The target is an antitoxin from Alteromonas, with the sequence MTRYNLNEKSNNALLDELGLPGGDLALHAVITSGISYAAFIRLAKLLCIDVTKLATCLSITPVVFENRKEVGRFTAEESDNIYRVVCVFSAAIVFFEGDHKKAAIWFQSKVKGLGGNKPIDILSTSAGGNAVIEIIQRLEHGVFV

The starting minibinder has the sequence QRRFERNRFLIRFLFDRFDDSDLSAIIDFFLYLLDNLSEEEIDDLSKEEVIRRFEEFREEYEADDEYLQ

The predicted pose of the binder on its target:
């Protein structure tokens, strides 16, 4: 099985908080149409991070961000990156047993296992997202063979 | 079945024992343990020994951090 379902229960709770559907096909449709500006604002609140800082972490420039605020939603490509943050943050919340604040604090903390990067600062790429997930999986499951 | 329950128990024990400012150090400490000890060796660590090893690890881990995050 190649699909990651990092935490069905906590992932569903986070998706509900953001107003996002729980099924993969429905998620694909929403991402393709564009995640709403309102969902992005709520995500930034849950991450305890300034909304413009979160946009910068995802390579969304201030000019582009202002346009998305006016239009009310992001592009499909931007939304796929936003969803990556959602997935990785959901995995962190599961690891911290539902403690969103601990997960948010950790996301903004430098981690030697990530070469001194903060989790939130490397989520603009799939490789960065995989690095954070790998740390969480190692801690939850020990050594993977 | 794997013995990963002990690892999760010890990590959570440290999360409850120490401040949230130590989260990154605790995580890096357990990554260090996973790199340097076998699963059996980790299973044999008492709570007291885990605290002692973490406190030693933390002394080296803590960088001079002159700002609030």
């Amino acid at each position: 099985m190649t699909r990651y379902n990092l935490n069905e229960k906590s992932n569903n709770a986070l998706l509900d908080e953001l107003g996002l559907p729980g099924g993969d096909l429905a998620l694909h449709a929403v991402i393709t149409s564009g995640i709403s500006y309102a969902a992005f604002i709520r995500l930034a609140k849950l991450l305890c991070i300034d909304v413009t800082k979160l946009a910068t972490c995802l390579s969304i420039t201030p000019v582009v961000f202002e346009n998305r605020k006016e239009v009310g939603r992001f592009t499909a490509e931007e939304s796929d990156n936003i969803y990556r943050v959602v997935c990785v943050f959901s995995a962190a919340i599961v690891f911290f047993e539902g403690d969103h604040k601990k997960a948010a604090i950790w996301f903004q903390s430098k981690v030697k296992g990530l070469g001194g990067n903060k989790p939130i600062d490397i989520l603009s790429t799939s490789a960065g997202g995989n690095a954070v997930i790998e740390i969480i999986q190692r801690l939850e499951h020990g050594v993977f063979v | 079945q794997r013995r990963f329950e002990r690892n999760r128990f010890l990590i959570r024990f440290l999360f409850d024992r120490f401040d949230d400012s130590d989260l990154s150090a605790i995580i890096d400490f357990f990554l260090y343990l996973l790199d340097n000890l076998s699963e059996e060796e980790i299973d044999d660590l008492s709570k007291e020994e885990v605290i002692r090893r973490f406190e030693e690890f933390r002394e080296e881990y803590e960088a001079d951090d002159e700002y609030l995050q």

Every structure and every effect on binding here is a computational call, not a measurement.

Does L23W+I27V+Y61Q enhance binding? In the binder's second helix, L23 rests against target K102 and I105, and I27 against target W106 and L139. Binder Y61, in the fourth helix, touches target K112 and hydrogen-bonds to the K110 backbone.

No, predicted binding drops sharply, and the starting design remains the parent sequence. W23 and V27 keep the same partners and Q61 hydrogen-bonds to target K112, but binder D20 loses its salt bridge to target K102. Resizing two neighbouring side chains may spoil the fit, though no single replacement can be blamed.

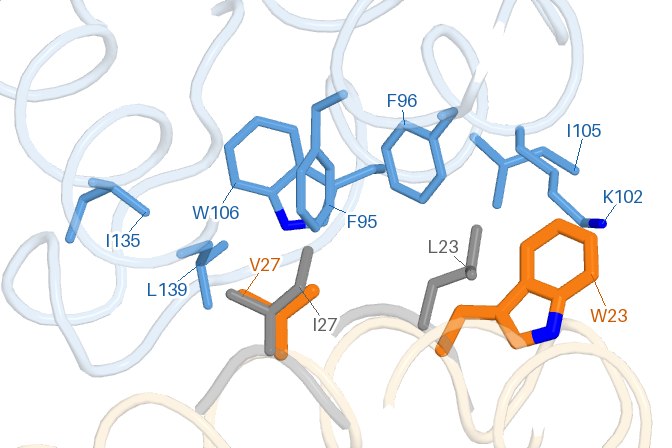
Binder I27V and L23W near target K102, I105, W106 and L139, with old side chains gray, new ones orange and target residues blue. Each close-up shows one of several predicted models, with close polar atoms joined by dashes; the text follows the consensus of the predictions, so the two can differ.

Does binding rise after R3L, which replaces a binder loop residue with no lasting target contact?

No, it is predicted to stay flat, and the replacement is dropped. The leucine does not engage the target either, which probably explains why removing the charge matters so little.

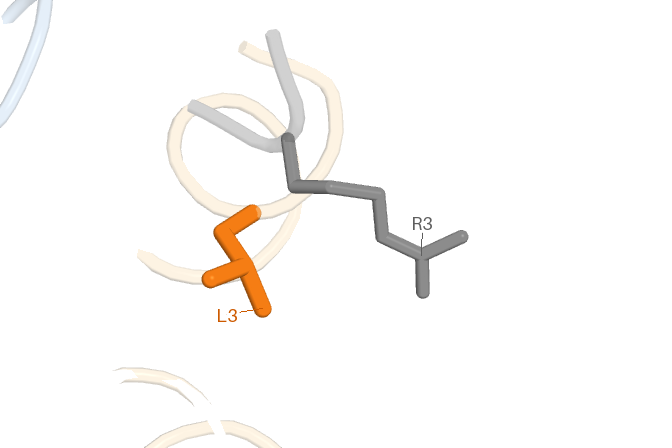
Binder R3L, with no target residue close enough to show.

Does D20W+L31F+Q69T make the binder less effective? In its second helix, D20 pairs with target K102 and touches I105, while L31 nestles against target I135, R138 and L139. Binder Q69, at the chain's end, has no regular partner.

Yes, far less effective by prediction, so the parent sequence stays. The mutant cannot be placed reliably on the target, leaving no new contacts to read. Crowding by either larger ring is a plausible cause.

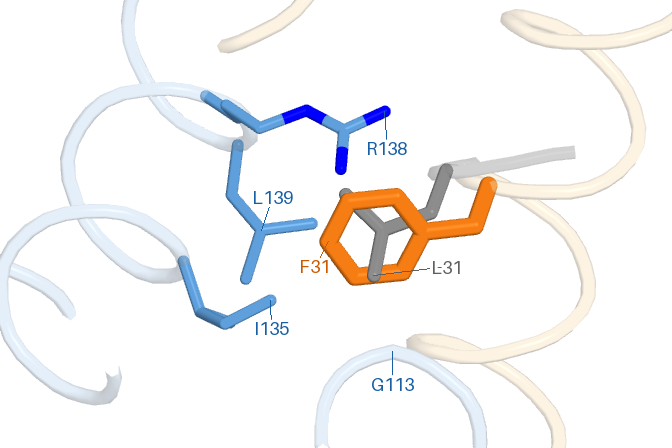
Binder L31F among target G113, I135, R138 and L139.

Does the I11M+D20N+D35S mutant gain or lose affinity? Binder I11, in the first helix, touches target L139, while D20 and D35, in the second, form salt bridges with target K102 and R138, respectively.

Neither; computed affinity is about the same, and the mutant is set aside. M11 leans on target F95, N20 hydrogen-bonds to target K102, and S35 only grazes target R138. Neither salt bridge seems indispensable, although new nonpolar contacts may be compensating.

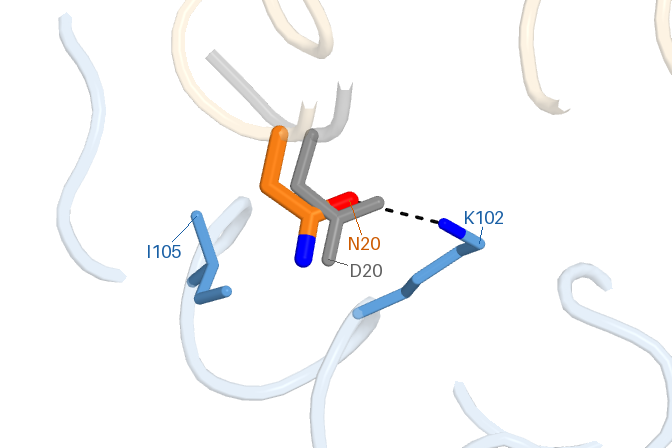
Binder D20N beside target K102 and I105.

Could D20W+L34P+E39V weaken the interaction? Binder D20 meets target K102 and I105, L34 in the same helix lies against target R138 and G142, and E39 in the third helix just brushes target V143.

Yes, it is expected to weaken it greatly, and it is discarded. No dependable bound arrangement emerges. Proline lacks the backbone hydrogen that a helix needs and may distort this one, but the bulky tryptophan is also a suspect.

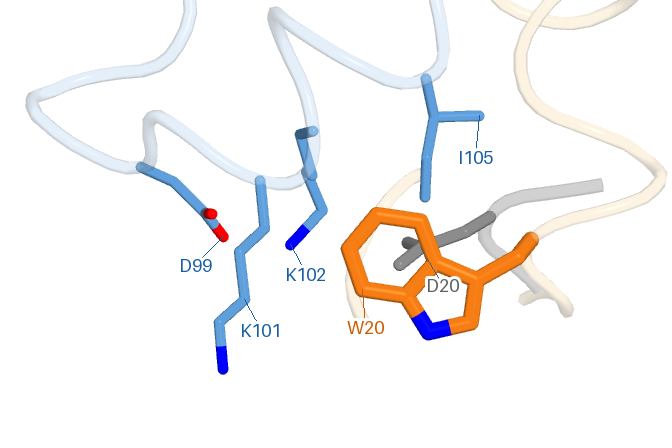
Binder D20W near target D99, K101, K102 and I105.

Does R2K, at a binder loop position that makes no consistent contact, enhance binding?

No, modelled binding is essentially unaltered, so R2 stays. Lysine keeps the positive charge and likewise finds no partner, so the target presumably meets much the same surface.

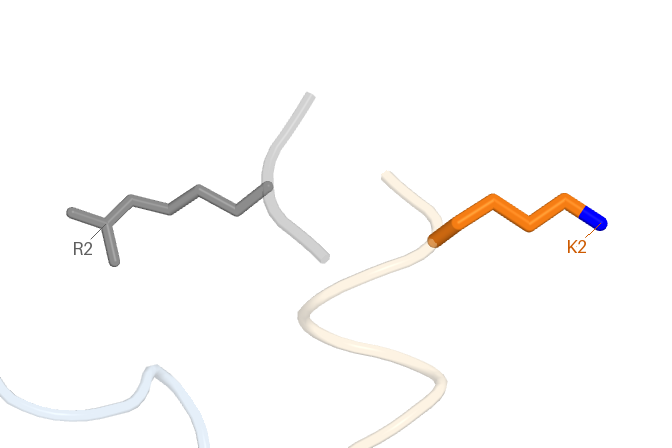
Binder R2K, with the old binder overlaid on the new pose and no target residue near enough to draw.

Does binding rise after R8K+F15P+Y61L? In the binder's first helix, R8 has no settled partner and F15 sits against target F95 and F96. Binder Y61 contacts target K110 and K112.

No, it is predicted to fall steeply, and the parent sequence stands. K8 reaches target E97 and L61 still touches target K112, but P15 leaves the aromatic pair. The binder shifts, and its F4, I11 and R12 lose packing too, suggesting that proline disrupts the first helix.

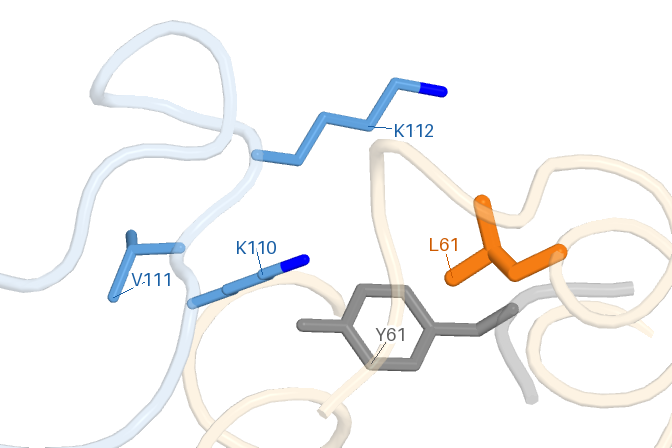
Binder Y61L beside target K110, V111 and K112.

Does R8Y+R12F+Y61F render the binder less effective? Its R8 is unengaged, R12 in the same helix forms a salt bridge with target E97, and Y61 hydrogen-bonds to the target's K110 backbone.

No; it is computed to be about equally effective and is not adopted. Y8 touches target F95 and E140, F12 target F96 and E97, and F61 target K112. New aromatic packing may offset the lost polar bonds.

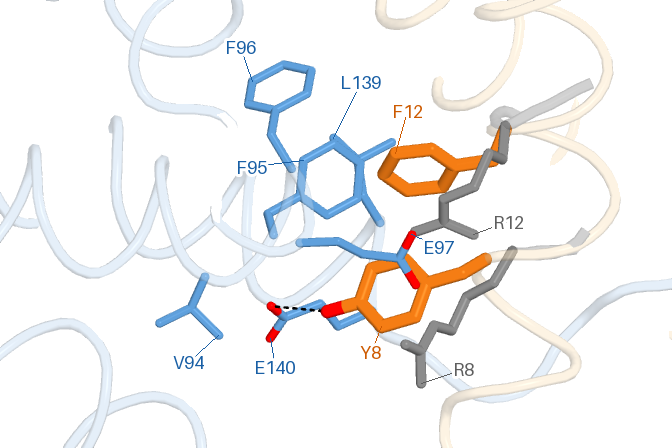
Binder R8Y and R12F near target F95, F96, E97 and E140.

Does R8Y+R12N+D20Y gain or lose affinity? Besides the free R8, it replaces the binder residues that pair with target E97 and K102.

It loses predicted affinity and is left behind. Y8 hydrogen-bonds to target E97, which N12 scarcely reaches, and Y20 hydrogen-bonds to target D99 while lying along K101, K102 and I105. These contacts may not repay the loss of both salt bridges.

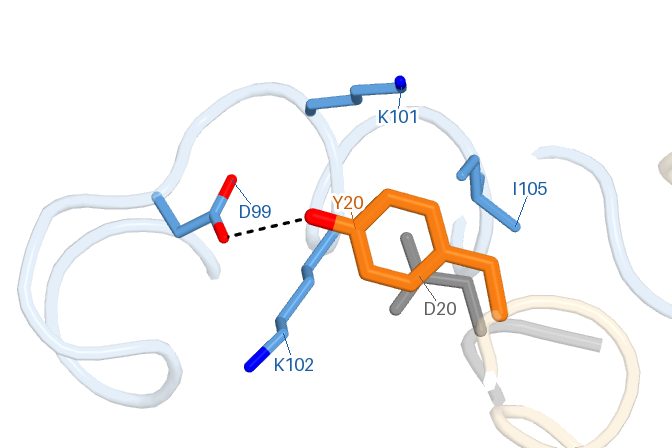
Binder D20Y with target D99, K101, K102 and I105.

Could F4P+L23I+S24E weaken the interaction? Binder F4, at the start of the first helix, touches target H141. In the second helix, L23 touches target K102 and I105, and S24 hydrogen-bonds to the target's K110 backbone.

Unlikely; it is predicted to strengthen it, and this mutant becomes the parent sequence. I23 adds target F96 and W106 to its partners, E24 rests on target S109, and P4 has no stable contact. Binder R8 also gains a salt bridge to target E140. Isoleucine may fit the aromatic patch better, and proline is often tolerated where a helix begins, but the credit cannot be divided.

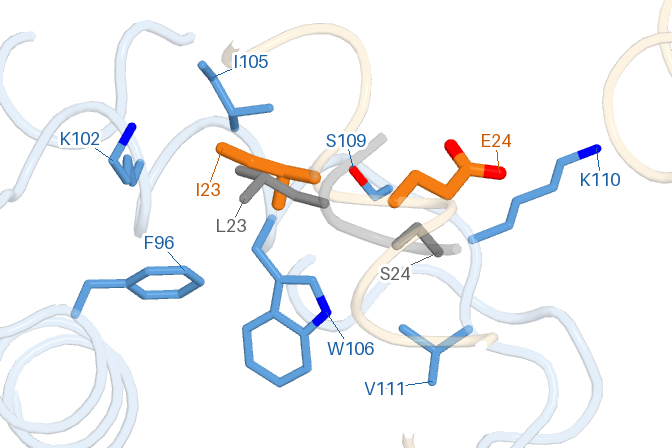
Binder L23I and S24E near target F96, K102, I105, W106, S109 and K110.

Does I27Y enhance binding? In the new parent sequence, binder I27 sits among target F95, W106 and L139.

No, it greatly reduces predicted binding and is rejected. The mutant has no trustworthy position on the target. Tyrosine is probably too large, or its hydroxyl too polar, for this hydrophobic spot.

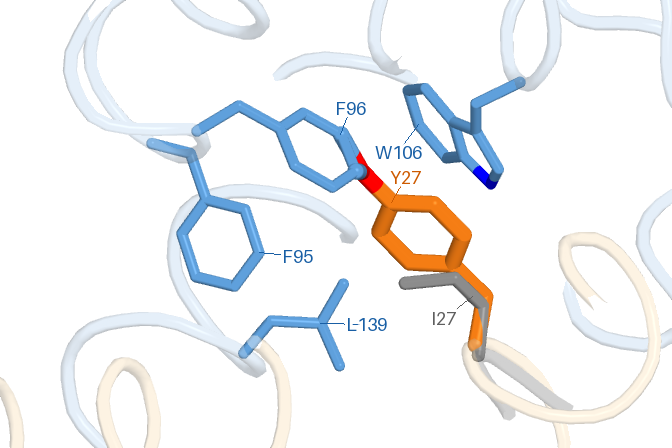
Binder I27Y among target F95, F96, W106 and L139.

Does binding rise after I27L, which offers those same target residues an isomer of isoleucine?

No, computed binding falls a long way, so I27 stays. L27 keeps those partners and adds target F96, while binder F15 loses its packing on target F95, and binder R12 on target E97. These changes hardly explain so large a drop; perhaps the site needs isoleucine's particular shape.

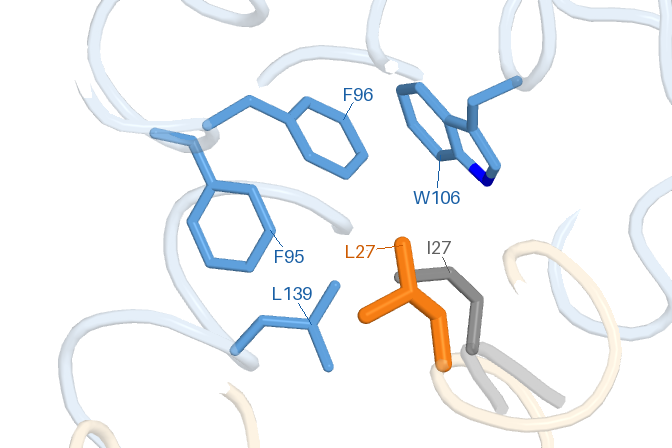
Binder I27L among target F95, F96, W106 and L139.

Does F15E make the binder less effective, given that its F15 lies against target F95 and F96?

Yes, it is modelled as less effective, and F15 is retained. E15 still touches target F96 but loses F95, and it forms a salt bridge with target K102 as binder D20 loses its own. The mutant apparently gives up aromatic packing merely to relocate a charge pair.

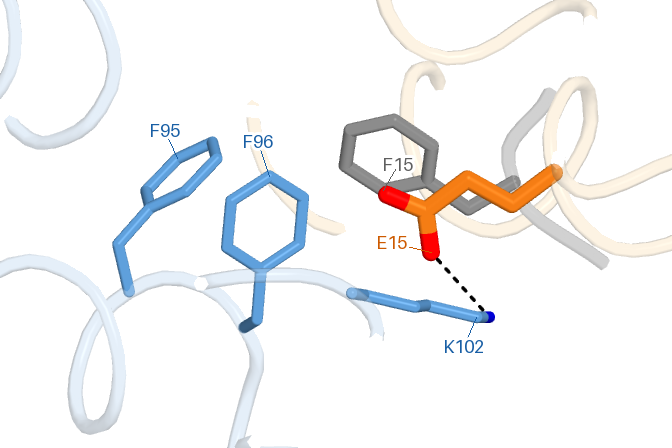
Binder F15E beside target F95, F96 and K102.

Does the D28N mutant gain or lose affinity? Binder D28, in the second helix, touches target K112 and hydrogen-bonds to its backbone.

It gains predicted affinity and becomes the parent sequence. N28 hydrogen-bonds to the backbone of both target K110 and K112, and binder L68 now touches target K110. An amide can donate hydrogen bonds as well as accept them, which likely suits this loop better than a carboxylate that only accepts.

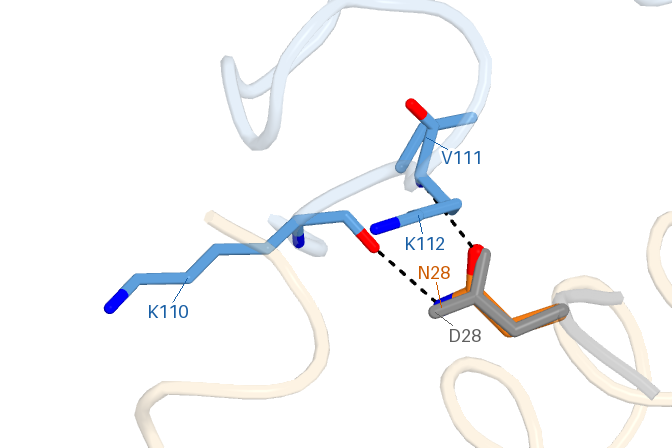
Binder D28N alongside target K110, V111 and K112.

Could N7L+F13V+E55I weaken the interaction? Binder N7, in the first helix, only skims target L139 and G142. Binder F13 in that helix and E55 in the fourth make no persistent contact.

Unlikely; the interaction is expected to strengthen, and all three replacements enter the parent sequence. L7 settles against target L139, while V13 and I55 remain unengaged. Binder E24, I27 and L34 also gain contacts with target K110, F96 and L139, respectively. Better hydrophobic cover of target L139 is a reasonable explanation, though N7L is not tested alone.

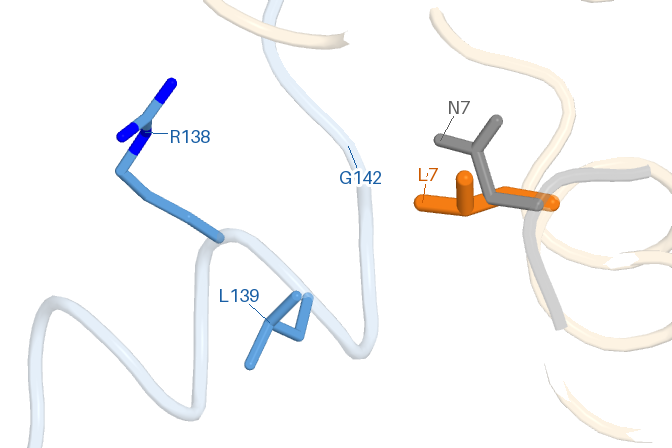
Binder N7L near target R138, L139 and G142.

Does Y32H+E39R+Q69M enhance binding? Binder E39 now rests on target F144, whereas binder Y32, in the second helix, and Q69 have no regular partners.

No, predicted binding is about the same, and the parent sequence is kept. R39 also rests on target F144, and H32 and M69 stay free. The contact at position 39 seems to depend little on the sign of the charge.

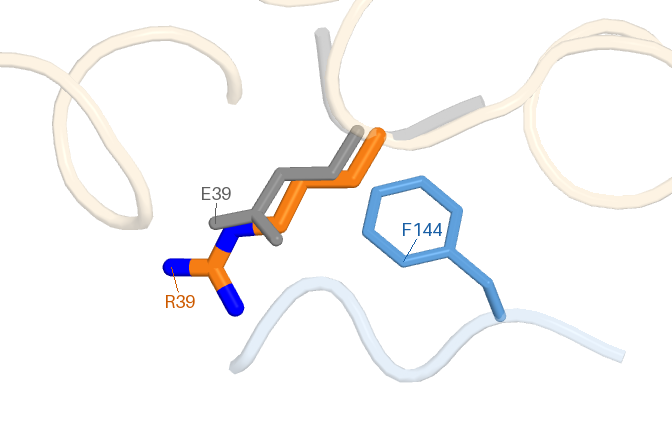
Binder E39R beside target F144.

Does binding rise after Q1M+R2N+Y67D? All three sit in the binder's terminal loops, and only R2 makes even a glancing contact, with target H141.

No, it is computed to stay flat, and the mutant is not taken forward. None of the new residues holds the target, and binder E39 slips off target F144, suggesting that this contact contributes little.

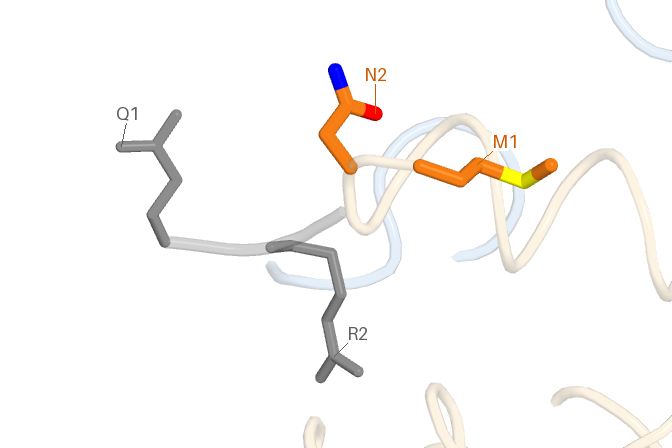
Binder R2N and Q1M, with the old binder overlaid on the new pose and no target residue near enough to draw.

The best design carries F4P+N7L+F13V+L23I+S24E+D28N+E55I and is predicted to bind far better than the start, with a confidently modelled interface. Its sequence is QRRPERLRFLIRVLFDRFDDSDIEAIINFFLYLLDNLSEEEIDDLSKEEVIRRFIEFREEYEADDEYLQ

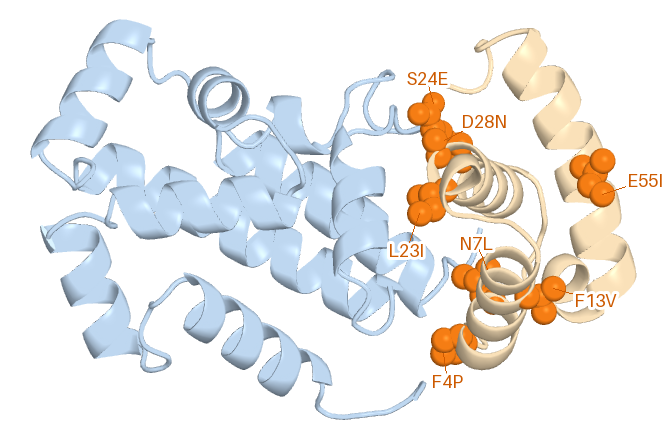
The final complex, with the target pale blue, the binder pale orange and side chains that differ from the start as orange spheres.

What, then, does this target want? The predictions favor closely fitted nonpolar side chains over target F95, F96, I105, W106, I135 and L139. The binder supplies isoleucines at 23 and 27 and phenylalanine at 15, supported by L7, I11, L31 and L34. Along the target's K110 to K112 backbone, they favor asparagine over aspartate at binder position 28, with binder E24 adding a hydrogen bond. Around this core, binder R12 pairs with target E97, D20 with target K101 and K102, and D35 with target R138, although each is replaced in some mutant without a net predicted cost.

The predictions argue against tyrosine or even leucine at binder position 27, and against glutamate at 15. Less certainly, since these come only in combinations, they disfavor large rings at 20, 23 and 31 and prolines at 15 and 34 in the contacting helices. Changes to the binder's loose ends offer no predicted gain.